# Mutating a minibinder against a TPM domain-containing protein

The target is a TPM domain-containing protein from Actinomycetota, possibly just one domain of it.

Target sequence: MAGELKPLRARQERQVGRAVHEAEESTGLQICVYLGPGGEDPRRHAEQLFVTRGLHERPAVLVLVAPDARQVEIVTAADARQRVTDADAQGVVTLMTQRFAAGDLIGGLLAGIAKIADAAGPGQGSGEELPDLLQG

Starting binder: ERLSLDERFRRLKALARERYPRWARFFLYMEEEARKSGDAERVFRSAASFYEYLERAGGDDAGSFRIDLWQ

Predicted structure:
Amino acid sequence: MAGELKPLRARQERQVGRAVHEAEESTGLQICVYLGPGGEDPRRHAEQLFVTRGLHERPAVLVLVAPDARQVEIVTAADARQRVTDADAQGVVTLMTQRFAAGDLIGGLLAGIAKIADAAGPGQGSGEELPDLLQG
Amino acid sequence: ERLSLDERFRRLKALARERYPRWARFFLYMEEEARKSGDAERVFRSAASFYEYLERAGGDDAGSFRIDLWQ
């Protein structure tokens, strides 16, 4: 079981950011990963991030990882749901949480990003790039 | 726009409650976020933009949400 979870070190942050960027390039989706406190209501937090970061305005997927609450939230924009379905999102959460439970935070993040990209398949985005990794 | 931010939020919440009841509580949360924000107008614009998104996306199926506790 992993001990206290801390902000990613610079190398890890770059690794996750690169993985998100590569997934966005291959799929055409905007993919945003938030790693930080879940707060009192992680679902509400994820919904607010999704909207305040404008992800609803484009084909986008938000992944909120709250290690303090041991929760993962995935929010998909309607424009992305045909490519990353509810069943796909459940599979991503299952994969990530198995790795997190084994103490492998980075491996879980990377595997989850890759699984989102695999589910979505190849595609072309047309929007401006938004920040890929947010840490709370 | 001549209406106060409070009045605009009140109208948005009422409309959302009528048209998209599954999301009614979310607009209450956005109003609370606006009260805490240093830029409440921006928070309102985000909420309004999301309402327009719900209209484009068919409302009740906007977004997929998953919660899972690892242990």

Every structure described here, and every gain, loss or lack of change in binding, is a computational estimate and not a measurement.

## 1. Ser49Asn and Asp68Val

Q: The starting binder, our first template, has no reliable placement on the target. What comes of Ser49Asn in its third helix and Asp68Val in its strand?

A: The pair is predicted to weaken binding and is dropped. The mutant cannot be placed reliably either, so no contacts explain the result.

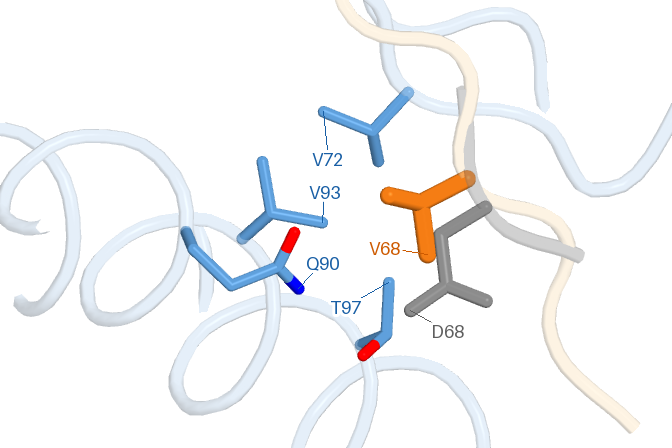
Asp68Val is shown with the old side chain gray, the new one orange, and target Val72, Gln90, Val93 and Thr97 blue. Only one of the repeated predictions is pictured each time, with dashes for its possible hydrogen bonds; the text goes by what most predictions agree on, which may be fewer bonds.

## 2. Ser64Gly

Q: Binder Ser64, in the strand, has no known partner. What does removing its side chain with Ser64Gly do?

A: The modelled interaction gets weaker, so serine stays. Glycine may make the strand floppier, though the docking remains uncertain.

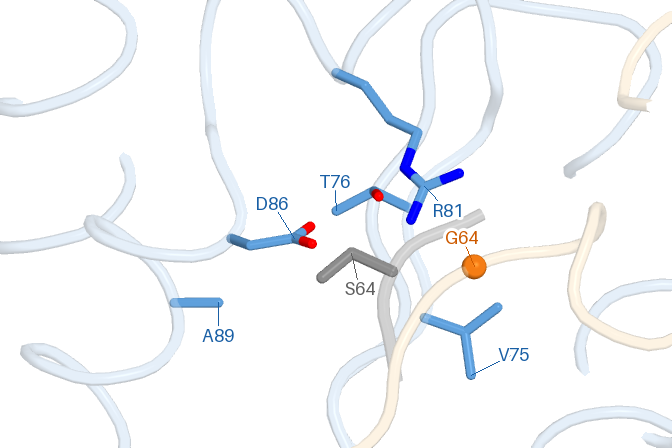
Ser64Gly is drawn with target Val75, Thr76, Arg81 and Asp86.

## 3. Phe50Asn and Ala57Gly

Q: Phe50Asn and Ala57Gly alter two third-helix residues whose contacts are undetermined. How does the mutant compare?

A: It is expected to be a weaker binder and is set aside. Its position is unresolved, but both new residues favor helices less, which may contribute.

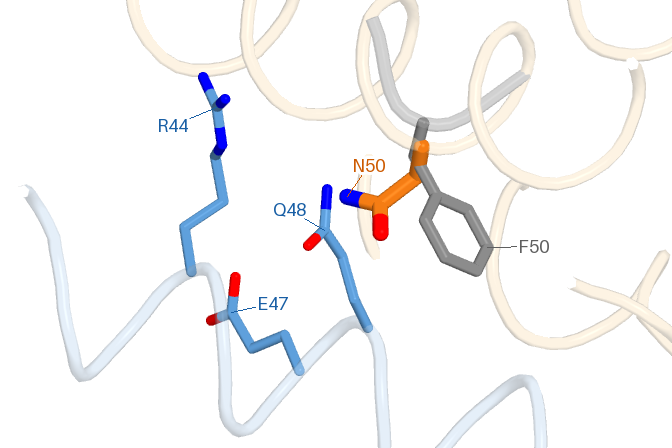
Phe50Asn appears with target Arg44, Glu47 and Gln48, the old binder overlaid on the new pose.

## 4. Arg56Ser and Ala62Asp

Q: Arg56Ser in the third helix and Ala62Asp in the following loop make the binder more negative, at sites without established contacts. What follows?

A: The mutations are predicted to diminish binding, and neither is kept. Without a trustworthy complex, the cause stays open.

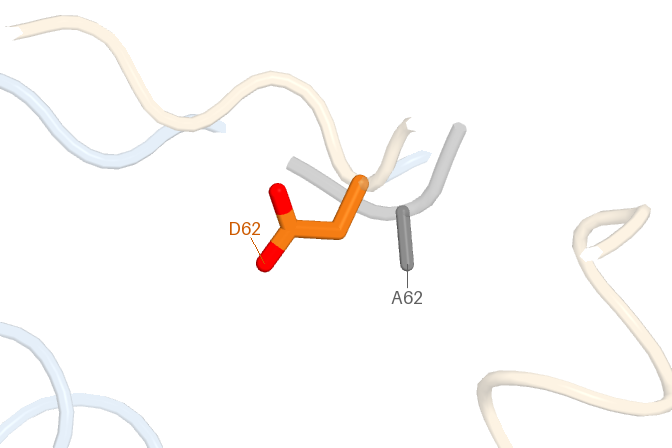
Ala62Asp is shown with no target residue near enough to draw.

## 5. Phe26Tyr and Arg42Trp

Q: Phe26Tyr adds a hydroxyl to the second helix, and Arg42Trp a large ring to the third. Neither old residue has an assignable partner. What is the effect?

A: This mutant is predicted to bind more weakly, leaving the template unchanged. It too lacks a dependable pose that could tell us why.

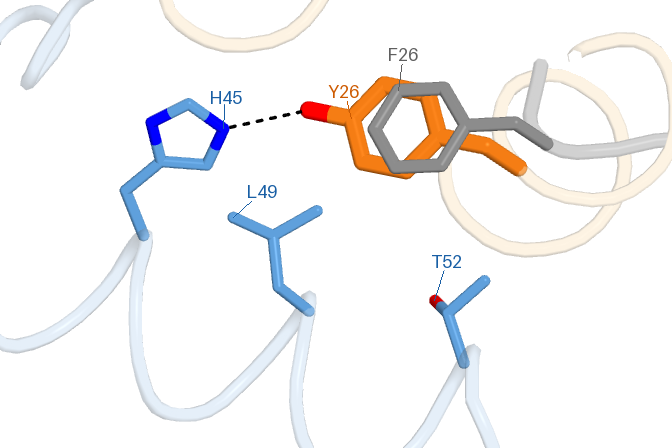
Phe26Tyr appears with target His45, Leu49 and Thr52, the old binder overlaid on the new pose.

## 6. Asp68Tyr and Trp70Leu

Q: Asp68Tyr and Trp70Leu add one aromatic side chain to the strand and remove another, where contacts are uncertain. How does binding respond?

A: The modelled interaction weakens, and both are discarded. The placement is again too doubtful to supply a reason.

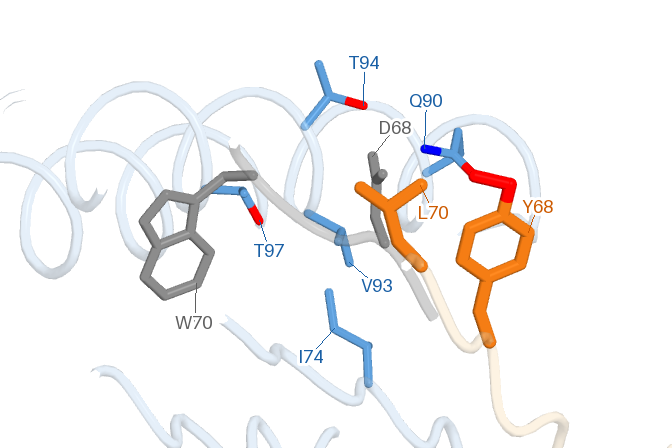
Trp70Leu and Asp68Tyr appear with target Ile74, Gln90, Val93 and Thr97, the old binder overlaid on the new pose.

## 7. Gly63Leu and Phe65Ala

Q: Gly63Leu adds a side chain to the loop before the strand, and Phe65Ala trims one within the strand. Neither site has known contacts. What happens?

A: The pair is predicted to boost binding greatly, and the mutant becomes the template. It now adopts a definite pose, with binder Leu63 against target Phe50 and Val75, and binder Ala65 against target Arg43. Leucine plausibly anchors the loop on a hydrophobic patch that glycine cannot fill, though this mutant does not separate the two mutations.

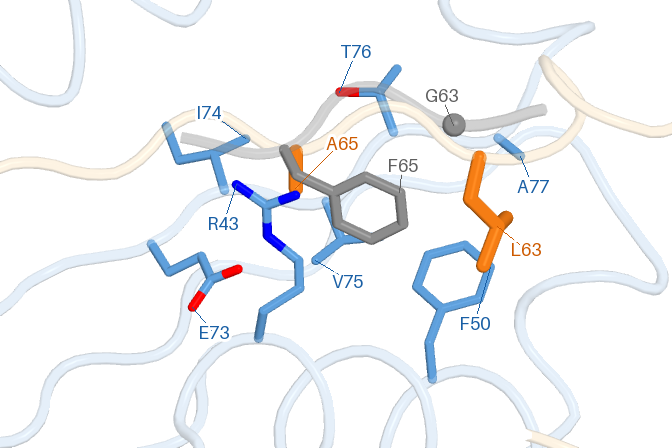
Gly63Leu and Phe65Ala are drawn with target Arg43, Phe50, Glu73 and Val75.

## 8. Arg22Trp and Phe50Arg

Q: Binder Arg22, in the second helix, makes no lasting target contact. Binder Phe50 rests on target Val51 and His56, with a backbone hydrogen bond to the latter. What do Arg22Trp and Phe50Arg do?

A: They are predicted to weaken binding sharply and are rejected. The defined pose is lost. Putting a charge into a hydrophobic contact is a likely cause, although the new tryptophan may share the blame.

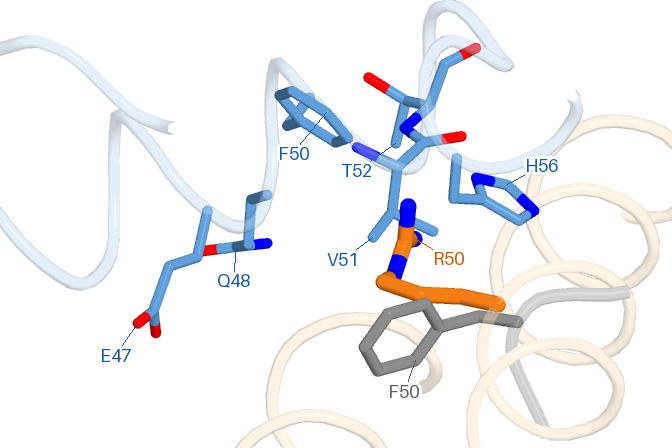
Phe50Arg appears with target Phe50, Val51 and His56, the mutant overlaid on the template's pose.

## 9. Ala62Glu and Asp68Ala

Q: Binder Ala62 and Asp68 pair backbone to backbone with target Ala78 and Val72, respectively. The aspartate also touches target Val93 and hydrogen-bonds to Thr97. How do Ala62Glu and Asp68Ala fare?

A: The mutant is expected to be a weaker binder, so the template stands. Both backbone bonds survive and binder Leu63 gains target Ala77, but Ala68 cannot reach target Thr97. Losing that polar contact may be the cost.

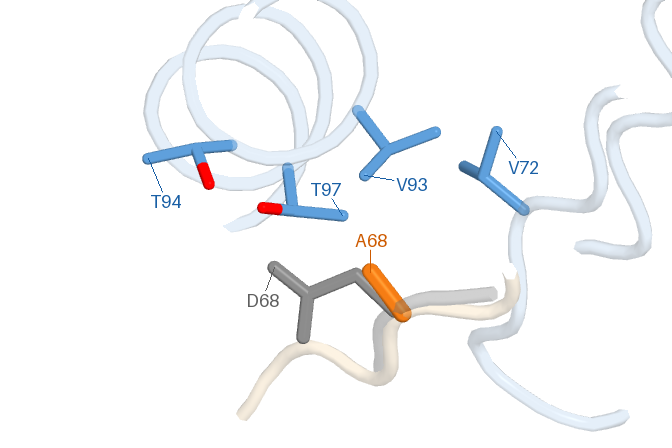
Asp68Ala is shown with target Val72, Val93, Thr94 and Thr97.

## 10. Phe26Leu

Q: Binder Phe26 lies against Glu47, Gln48 and Val51 on a target helix. What does Phe26Leu change?

A: It is predicted to strengthen binding and joins the template. Leucine keeps target Gln48 and Val51 but leaves Glu47, while binder Glu33 and Ser46 gain hydrogen bonds to target Thr52. The smaller side chain may let the helices settle together more comfortably.

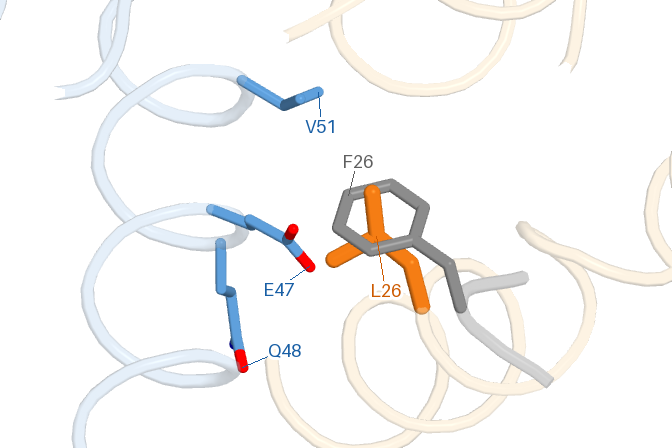
Phe26Leu is drawn with target Glu47, Gln48 and Val51.

## 11. Leu63Trp

Q: Binder Leu63 sits on target Phe50, Val75 and Ala77. What is the effect of Leu63Trp?

A: The modelled interaction gets much weaker, and leucine stays. Tryptophan keeps those partners and adds target Glu47 and Val51. Elsewhere, binder Glu33 loses hydrogen bonds to target Gln48 and Thr52, and binder Arg25 nears the like-charged target Arg44. The ring is probably too bulky for the site, despite touching more of it.

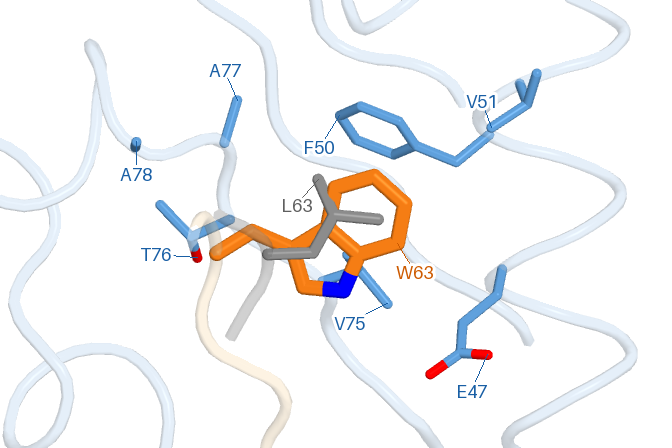
Leu63Trp is shown with target Glu47, Phe50, Val51, Val75 and Ala77.

## 12. Leu63Ile and Arg66Glu

Q: Binder Leu63 covers the same patch. In the strand, Arg66 pairs with the backbone of target Ile74, touches Ala89 and Gln90, and forms a salt bridge with Asp86. What about Leu63Ile with Arg66Glu?

A: This mutant is predicted to bind far more weakly and is dropped. Binder Ile63 loses target Ala77. Binder Glu66 gives up all of arginine's contacts, lying instead against target Arg43 and near the negative Glu73. Charge reversal seems the main problem, though isoleucine's branching may also matter.

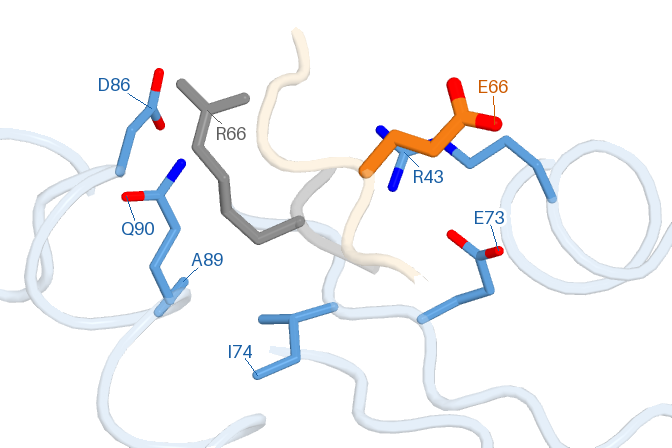
Arg66Glu is drawn with target Arg43, Glu73, Ile74 and Asp86.

## 13. Leu26Met and Ser49Gly

Q: Binder Leu26 touches target Gln48 and Val51, and binder Ser49 hydrogen-bonds to target His56 and Glu57. What comes of Leu26Met and Ser49Gly?

A: They are predicted to diminish binding, and neither is retained. Methionine reaches target Glu47, as phenylalanine does, while glycine loses the hydrogen bonds and only grazes target His56. Either the missing hydroxyl or the longer side chain could be responsible.

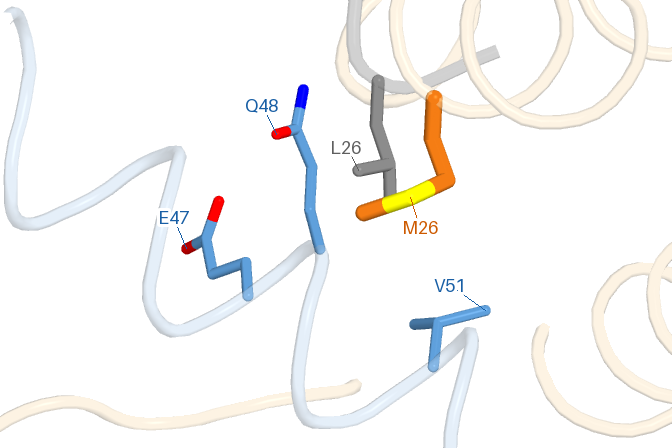
Leu26Met is shown with target Glu47, Gln48 and Val51.

## 14. Ser46Thr and Leu69Phe

Q: Binder Ser46, in the third helix, touches target Thr52 and hydrogen-bonds to its backbone. In the strand, Leu69 meets target Gln71. How do Ser46Thr and Leu69Phe fare?

A: The mutant is expected to be a stronger binder and becomes the template. Both residues keep their neighbors, yet that hydrogen bond goes, as do those from binder Glu33 to target Gln48 and Thr52. Binder Tyr29 shifts from target Arg44 to Gln48, and binder Arg25 meets target Arg44. These contacts do not clearly explain the gain, but suggest that the Glu33 bonds are dispensable.

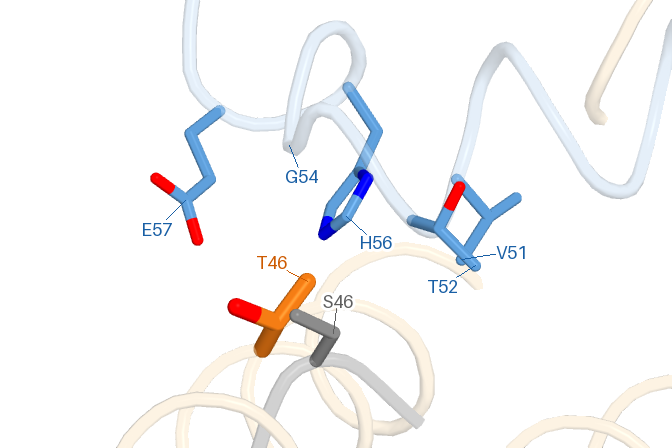
Ser46Thr is drawn with target Val51, Thr52, Gly54 and His56.

## 15. Thr46Tyr and Trp70Gln

Q: Binder Thr46 touches target Thr52. Binder Trp70 nestles among target Pro67, Arg70, Gln71, Thr97, Phe100 and Ala101, pairing with the backbone of Arg70. What do Thr46Tyr and Trp70Gln do?

A: The modelled interaction becomes far weaker, so both are rejected. Tyrosine keeps target Thr52 and adds Gly54, but glutamine holds no stable contact. Emptying the tryptophan's broad, largely hydrophobic site is the likeliest cause, although it is not tested alone.

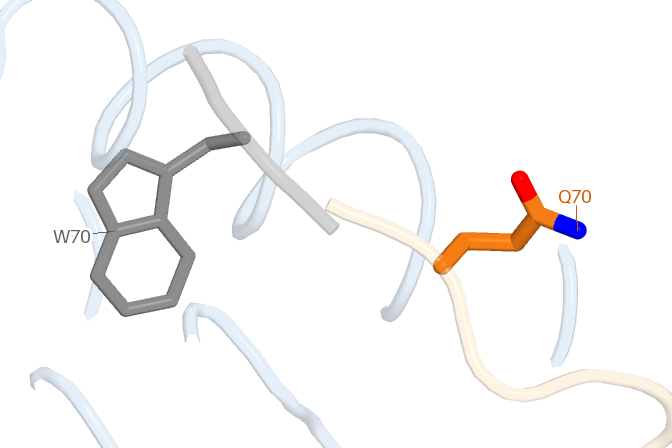
Trp70Gln appears with the old binder overlaid on the new pose and no target residue near enough to draw.

## 16. Tyr29His and Ile67Val

Q: Binder Tyr29, in the second helix, contacts target Gln48 and Thr52. In the strand, Ile67 contacts target Pro42, Gln71 and Glu73. What follows from Tyr29His and Ile67Val?

A: Predicted binding is about the same, and the template is kept. Histidine loses target Thr52 and valine loses target Pro42, while binder Trp70 picks up target Leu5. The lost contacts may be minor, or offset by the new one.

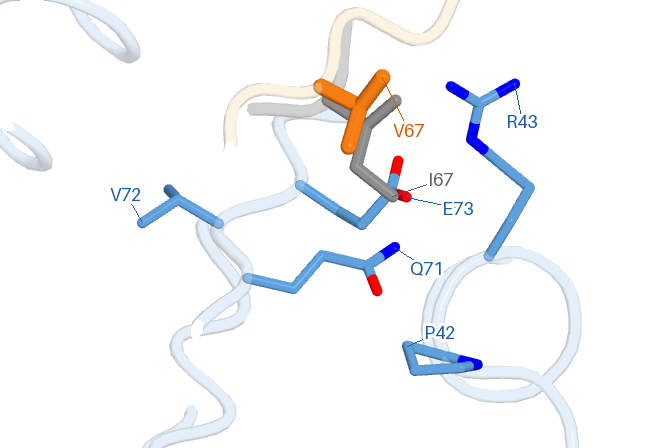
Ile67Val is shown with target Pro42, Gln71 and Glu73.

## 17. Ile67Lys

Q: Ile67Lys puts a positive charge where isoleucine meets target Pro42, Gln71 and Glu73. How does binding respond?

A: The modelled interaction is essentially unchanged, so isoleucine remains. Lysine touches only target Glu73, without forming a salt bridge, and binder Asp68 gains a hydrogen bond to target Thr94. The position seems tolerant, perhaps because it is partly exposed.

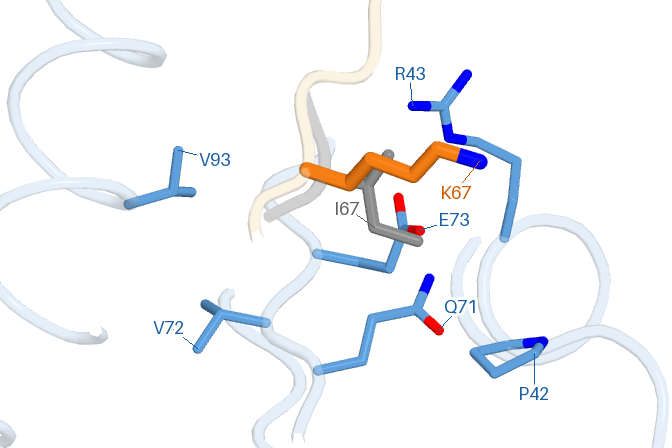
Ile67Lys is drawn with target Pro42, Arg43, Gln71 and Glu73.

## 18. Ala65Phe

Q: Binder Ala65 touches target Arg43 and Glu73. What happens when Ala65Phe restores the starting residue?

A: The mutant is predicted to bind about as tightly, and alanine stays. The ring reaches target Arg43, Ala46, Glu47 and Val75, while binder Arg22 loses both a salt bridge to target Glu47 and a like-charge approach to Arg43. These changes may cancel. Since phenylalanine is tolerated here, Gly63Leu probably drives the gain in mutant 7.

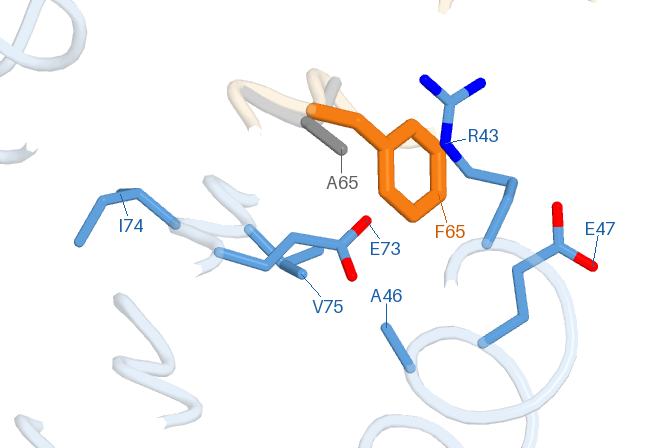
Ala65Phe is shown with target Arg43, Ala46, Glu47 and Val75.

## The best design and what the target wants

Mutant 14 is the best overall. It carries Phe26Leu, Ser46Thr, Gly63Leu, Phe65Ala and Leu69Phe, and is predicted to bind far more tightly than the starting binder, with a confidently modelled interface.

Final binder: ERLSLDERFRRLKALARERYPRWARLFLYMEEEARKSGDAERVFRTAASFYEYLERAGGDDALSARIDFWQ

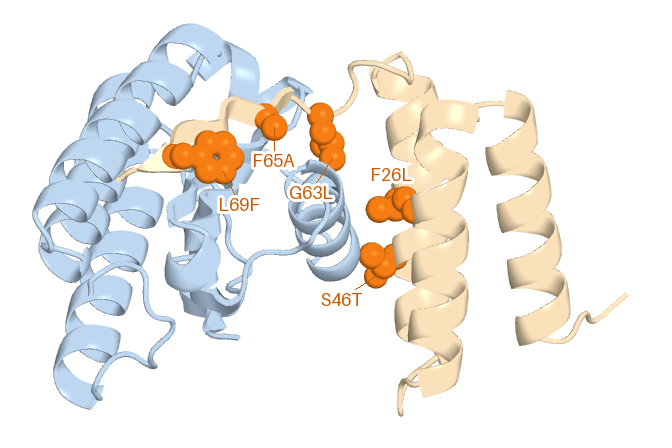
The final complex shows the target pale blue, the binder pale orange, and side chains that differ from the start as orange spheres.

The predictions favor a binder strand whose residues 64, 66, 68 and 70 pair with the backbone of target Thr76, Ile74, Val72 and Arg70, with a hydrophobic anchor at each end. Leucine at 63 suits target Phe50, Val75 and Ala77, and tryptophan at 70 suits the site around target Pro67 and Phe100. Between them, the favored side chains are a positive one at 66 for target Asp86 and a hydrogen-bonding one at 68 for target Thr97.

On the binder's helices, the predictions favor a compact hydrophobic residue at 26 and an aromatic at 50, both against target Val51, and a small hydroxyl at 49 for target His56 and Glu57. Binder Thr46 and Phe69 are favored as a pair, while positions 29, 65 and 67 tolerate the alternatives tried.

The predictions argue against a bulky ring at binder position 63. Less certainly, because the evidence comes from paired mutations, they also disfavor glycine at 49 or 63, arginine at 50, an acid at 66, alanine at 68 and a smaller polar residue at 70.